Substitutions in a minibinder against a DUF3575 domain-containing protein

The target is a DUF3575 domain-containing protein from Bacteroidota.

Target sequence: MKTSIFIILLAASTMLGVAQETTPVYKNEVRLNFIQLFRNTFQVDYERAITEKSSLVISGGLIYKKTDNLDVLGGVGEVQYRINRIYISKNEKNERKLTVYAGPFTKFKYHEDEYNHFVWVTQGNYVPSLKTDYYSTLSVGGLVGLKFSLLKYIFIDMNFGGCVKFSETNAGRSENIFQDSYSGIAPAGNISFGVKF

Starting binder sequence: DDEKIIKAVIKLLKAFVKALKKQIKRLKKQLEREDDDDDDDSEDRKEETKKIIAMFKIMIKIIKAVIKDIKELIDD

Computed backbone of the complex, before any changes:
Amino acid sequence: MKTSIFIILLAASTMLGVAQETTPVYKNEVRLNFIQLFRNTFQVDYERAITEKSSLVISGGLIYKKTDNLDVLGGVGEVQYRINRIYISKNEKNERKLTVYAGPFTKFKYHEDEYNHFVWVTQGNYVPSLKTDYYSTLSVGGLVGLKFSLLKYIFIDMNFGGCVKFSETNAGRSENIFQDSYSGIAPAGNISFGVKF
Amino acid sequence: DDEKIIKAVIKLLKAFVKALKKQIKRLKKQLEREDDDDDDDSEDRKEETKKIIAMFKIMIKIIKAVIKDIKELIDD
Repeated sequence: MKTSIFIILLAASTMLGVAQETTPVYKNEVRLNFIQLFRNTFQVDYERAITEKSSLVISGGLIYKKTDNLDVLGGVGEVQYRINRIYISKNEKNERKLTVYAGPFTKFKYHEDEYNHFVWVTQGNYVPSLKTDYYSTLSVGGLVGLKFSLLKYIFIDMNFGGCVKFSETNAGRSENIFQDSYSGIAPAGNISFGVKF
Repeated sequence: DDEKIIKAVIKLLKAFVKALKKQIKRLKKQLEREDDDDDDDSEDRKEETKKIIAMFKIMIKIIKAVIKDIKELIDD
């Protein structure tokens, strides 16, 4: 009865228009990682304030793609530690909250690509054979970013930085920094939308 | 002093937009090379490249909108 149920309840509460006459301190945050959707990944981030200036982010995601010739299934886990500086521009009509942060991150990604390829048999016939390629990637690096209030409980979170990727695969190596078979120095970046509670 | 931080954030976001535009140019050149390669695997690569270009274009739009909103913090 934890983060997922709490996200739904929080969203429902804001939609029902619950009036708040106090200014509570929000220590928790849940985000949907919008950019990872283009990478066949549904990733949710949870952030918890540790001190006034620091927070911990724990993320999990599901990698899924299915086409006629390719099935992809996998997962991703990520941890970030953030050092935050909060800026709030206060005027009588509009309170906008800007948080700037920096910190290290580590990310592990694993998926299997299952596809058919044809195997030659001695009678001059081809027979389809299932082949599975695996991809395992560990990323370690640093991010700088910001959070900006869109509404009282809703915000956008954006970060960018760099990392070192360590990839293991039974498929061929790639020089393309956007492919999962790449190892080396790579950029990192995310855009997420979230709610505070 | 906070105005200096906000201005630095805006500069950083503008630099990131420039970097994304540069990567879009690189990916568009890669897409042209894949058009010259007429095999079935090139169609899959073209689809992936187009998806990444679309992703970067959307990121640029979002970042520009955020820059506009952040400027309002200092333009009162």

All structures and binding outcomes here are computed predictions, not measurements.

The first variant changes the binder's A to K at position 8, and computed binding goes up. Neither side chain makes lasting contact with the target, so the interface doesn't explain this. K8 is carried forward in the parent, the best design so far.

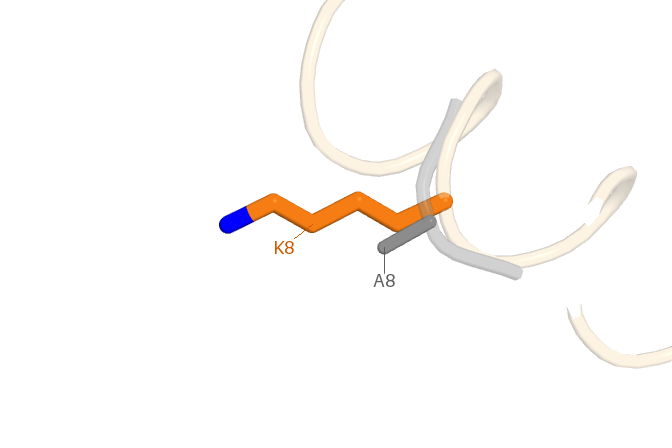
A to K at position 8, with no target residue near enough to draw; close-ups show old side chains in gray, new in orange and target residues in blue. The close-ups each come from a single predicted structure, whose polar contacts are dashed; the description keeps to bonds found in a majority of the models.

L to H at position 73, in the second helix, is predicted to destabilize the complex. L73 rests against target S89 and R96 and makes backbone hydrogen bonds to S89 and N91, whereas H73 only grazes S89, N94 and R96. The more polar ring probably sits less snugly here. L73 stays.

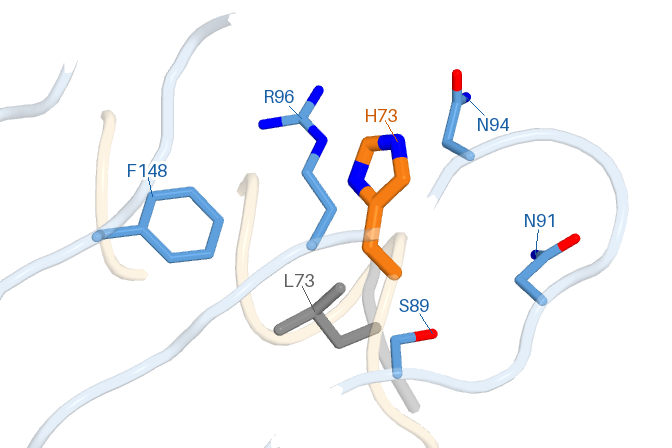
L to H at position 73, beside target S89, N91, N94 and R96.

Combining D to F at position 44 with L to F at position 73 gives a predicted gain. Position 44 has no persistent contact either way. F73 gives up the backbone hydrogen bonds but spreads across target Y87, I88, S89, R96, L98 and F148, a largely nonpolar patch suited to a phenyl ring. That is a plausible cause, though neither substitution is isolated. Both join the parent.

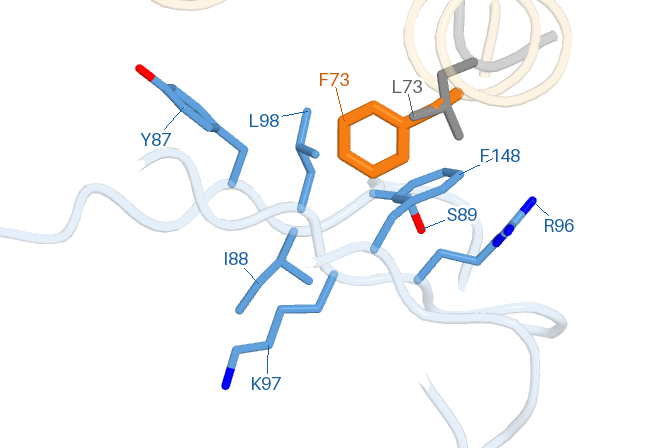
L to F at position 73, among target Y87, I88, R96, L98 and F148.

The next variant has I to Y at position 6, V to I at 66, D to E at 69 and F to H at 73, and computed binding goes down. H73 hydrogen-bonds to target S89, N91 and N94 but leaves Y87, I88, L98 and F148. Binder E69 keeps its salt bridge to target R96 but also leaves F148, Y6 trades target Y87 for S89, and I66 keeps the same partners. The polar bonds may not repay the lost hydrophobic contact. The parent stands.

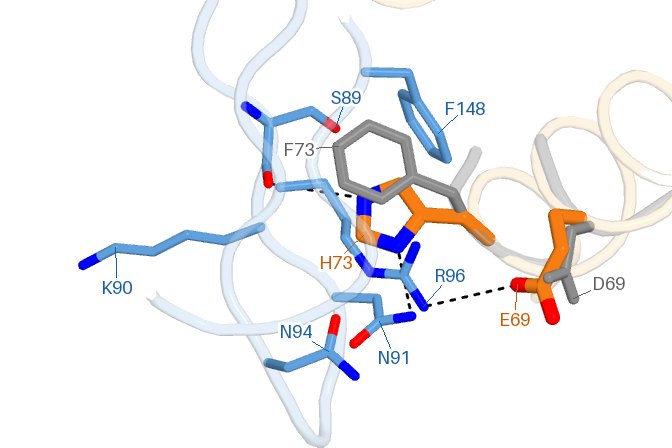
F to H at position 73 and D to E at 69, with the old binder laid onto the new pose, near target S89, N91, N94 and R96.

D to P at position 2 with E to R at 48 produces a large predicted loss. P2 still lies against target Y87, as D2 does. Binder E48 forms a salt bridge with target R39, which R48 cannot do, and R48 merely brushes Q179. Charge reversal is the likelier culprit, though the proline may contribute. Both are dropped.

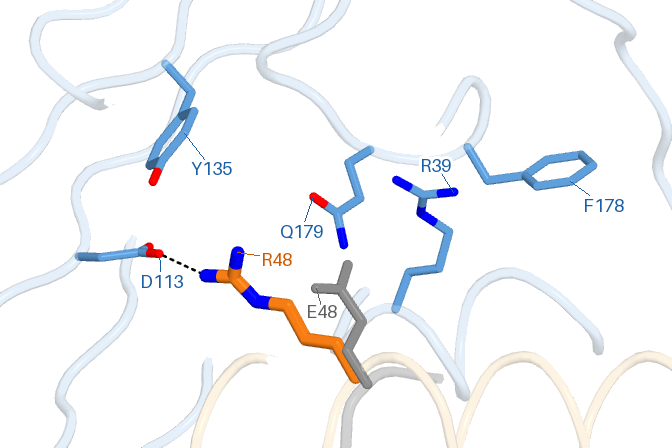
E to R at position 48, near target R39, F178 and Q179.

On its own, D to E at position 69 leaves computed binding about level. Both acids pair with target R96 and touch F148, so the extra methylene seems tolerated, and it is unlikely to explain the earlier loss by itself. D69 remains.

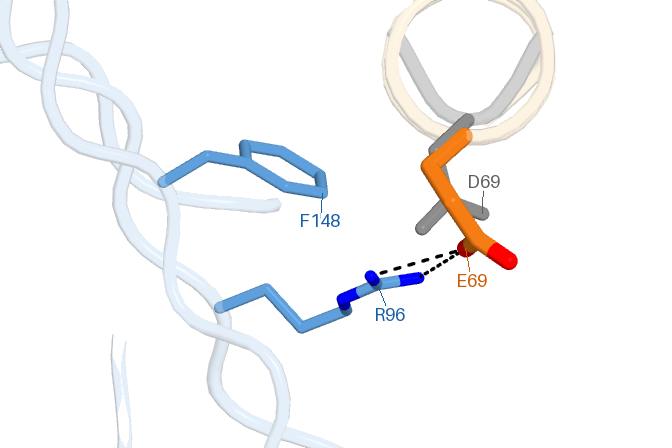
D to E at position 69, beside target R96 and F148.

With D to F at position 2, M to I at 55, V to F at 66 and F to Y at 73, computed binding falls sharply. F2 and F66 reach more of the target, and I55 trades target I35 for R39. Y73 hydrogen-bonds to target S89 and N94 and, like histidine, leaves L98 and F148. The salt bridge from binder E48 to target R39 also disappears. The added bulk may displace the binder, but the blame can't be divided, and nothing is kept.

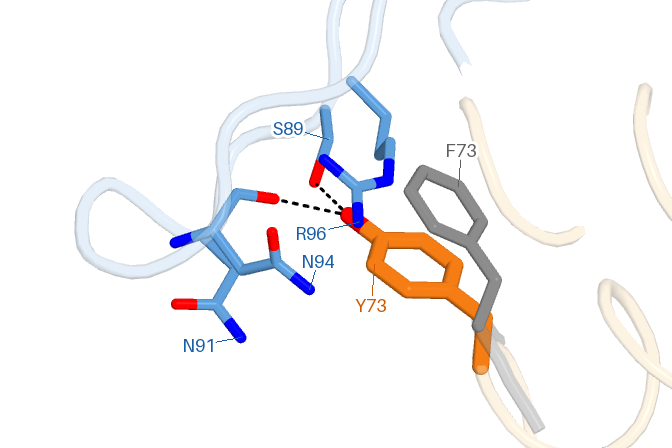
F to Y at position 73, with the old binder laid onto the new pose, near target S89, N91, N94 and R96.

I to Y at position 70 is predicted to be roughly neutral. I70 touches target L98 and F148; Y70 keeps F148, swaps L98 for R96 and hydrogen-bonds to S149 and the K97 backbone. Elsewhere, binder E48 and K51 lose their bonds to target R39 and N40, perhaps cancelling any benefit. The parent keeps I70.

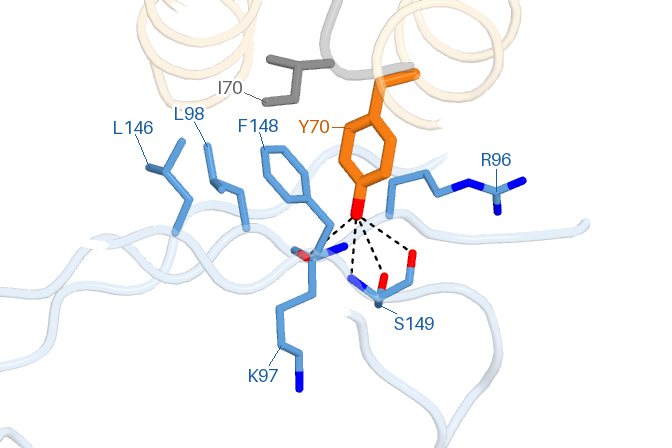
I to Y at position 70, among target R96, K97, L98, F148 and S149.

A variant with L to W at position 12, R to N at 45, E to Y at 48 and F to H at 73 is predicted to destabilize the complex severely. It cannot be placed reliably on the target, so there are no new contacts to read. It removes both the acid that pairs with target R39 and the phenyl ring at 73, which may be enough to explain the result. It is set aside.

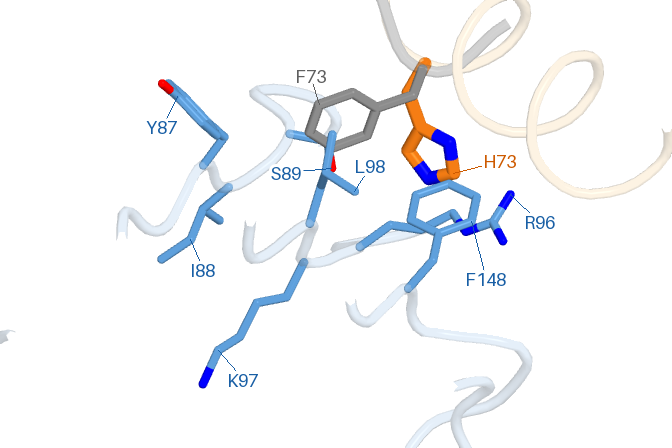
F to H at position 73, with the variant laid onto the parent's pose, near target I88, R96, L98 and F148.

F to I at position 16, A to F at 19, E to D at 43 and I to L at 70 together raise computed binding. I16 retains target F160, L70 retains L98 and F148, and position 43 stays clear of the target. F19, in the first helix, reaches target P187, which alanine does not, and binder Q23 now meets target F178. Aromatic rings pack well against proline, so extending the interface may help, though no single substitution can be credited. All four enter the parent.

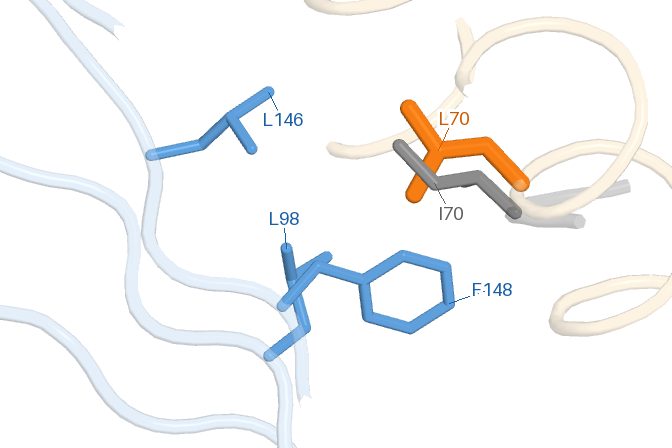
I to L at position 70, beside target L98, L146 and F148.

L to F at position 13, R to Q at 26, K to E at 51 and I to Y at 62 leave computed binding essentially unchanged. Binder K51 sits near the like-charged target K65, while E51 forms salt bridges with K65 and R39, though it leaves F38. F13 adds target F160, Y62 exchanges I191 for F193, and Q26 loses arginine's faint contact around F178. The better charge pairing may be offset by the other changes. None is adopted.

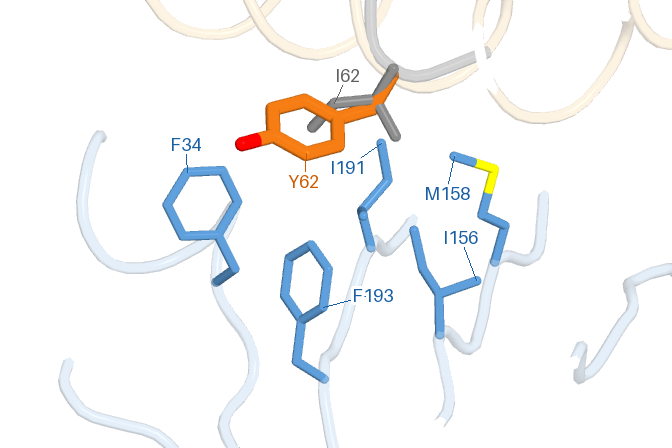
I to Y at position 62, near target F34, I191 and F193.

K to R at position 51 with D to E at 69 brings no clear predicted change. R51 hydrogen-bonds to the backbone of target L37 and F38 in place of lysine's bond to N40, and E69 keeps the same partners. It looks like an even trade, and the parent is retained.

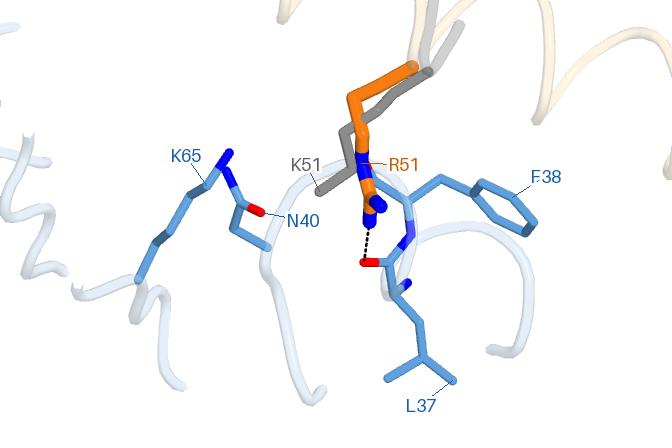
K to R at position 51, near target L37, F38, N40 and K65.

Computed binding also holds steady with L to G at position 12. L12 only skims target V144 and glycine makes no lasting contact, so this side chain seems to contribute little. L12 stays.

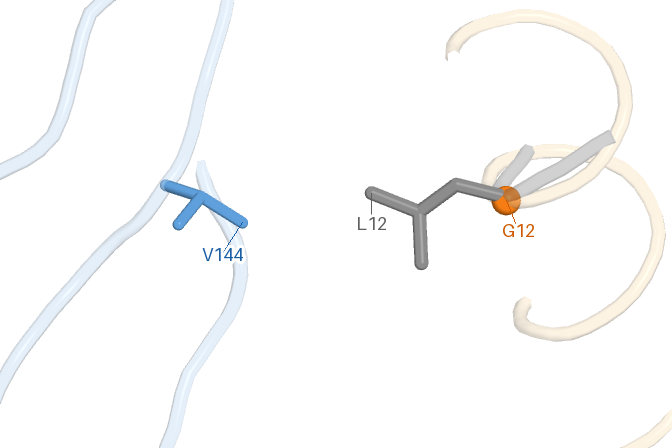
L to G at position 12, near target V144.

Putting L to G at position 12 together with K to R at 51, I to S at 58 and I to K at 74 is predicted to stabilize the complex. G12 again lies clear of the target. R51 bonds to target N40 and the F38 backbone, still close to K65. S58 keeps target F38 but loses F34, and K74 gains a backbone hydrogen bond to target K90. The start of the first helix also shifts from target Y87 toward I86 and I88. Since G12 and R51 appear in neutral variants, the gain may come from S58, K74 or the combination. This becomes the parent.

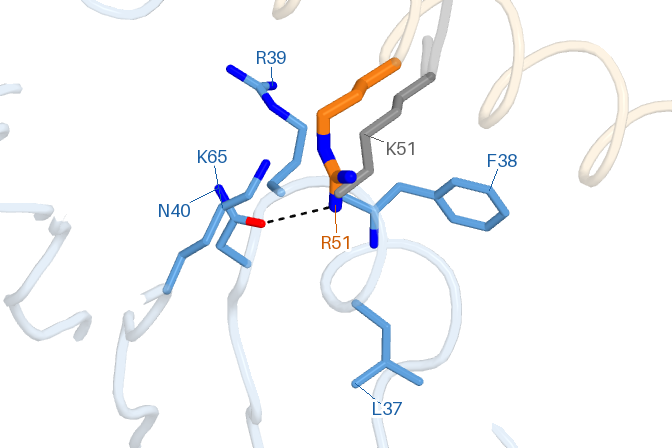
K to R at position 51, near target F38, R39, N40 and K65.

F to Y at position 44, I to T at 52, I to K at 62 and F to V at 73 yield a predicted loss. In this parent F44 touches target L70 and Y115, and Y44 keeps only L70. T52 leaves target R39 and hardly reaches F178, K62 brings a charge against F34, I191 and F193, and V73 loses I88, K90 and L98. Each plausibly weakens a nonpolar contact, and all are discarded.

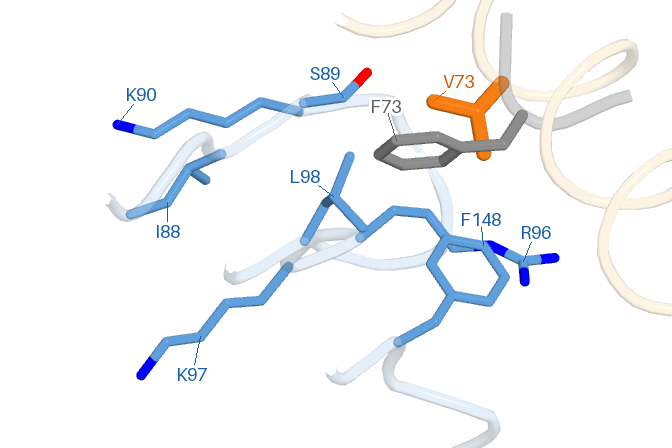
F to V at position 73, among target I88, K90, R96, L98 and F148.

The best design is therefore the variant that adds G12, R51, S58 and K74 to the earlier K8, I16, F19, D43, F44, L70 and F73. Its predicted binding is far better than the starting binder's, and its interface is modelled with confidence.

Final binder sequence: DDEKIIKKVIKGLKAIVKFLKKQIKRLKKQLEREDDDDDDDSDFRKEETKRIIAMFKSMIKIIKAVIKDLKEFKDD

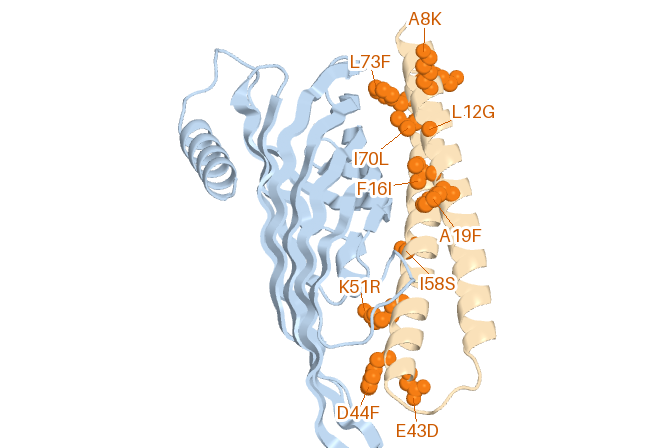
The final complex, with the target pale blue, the binder pale orange and side chains that differ from the start as orange spheres.

For this target, the predictions favor a long hydrophobic face with acids at its edges. Along the second helix, binder I52 covers target F178; M55, M59 and I62 cover F34, I35, F38 and I191; V66 covers I156 and M158; and L70 and F73 share L98 and F148. From the first helix, L13, I16 and F19 add nonpolar contact with target L146, F160 and P187. Phenylalanine looks best at 73. An acid is favored at 48, opposite target R39, and either D or E serves at 69, opposite R96. Position 51 accepts K or R near target N40, position 70 tolerates I, L or Y, and position 12 needs no side chain.

The predictions argue against histidine at 73 and, less cleanly because other substitutions come with them, against Y or V there, removing the acid at 48, and T at 52 or K at 62. Extra hydrogen bonds or salt bridges do not by themselves raise computed binding.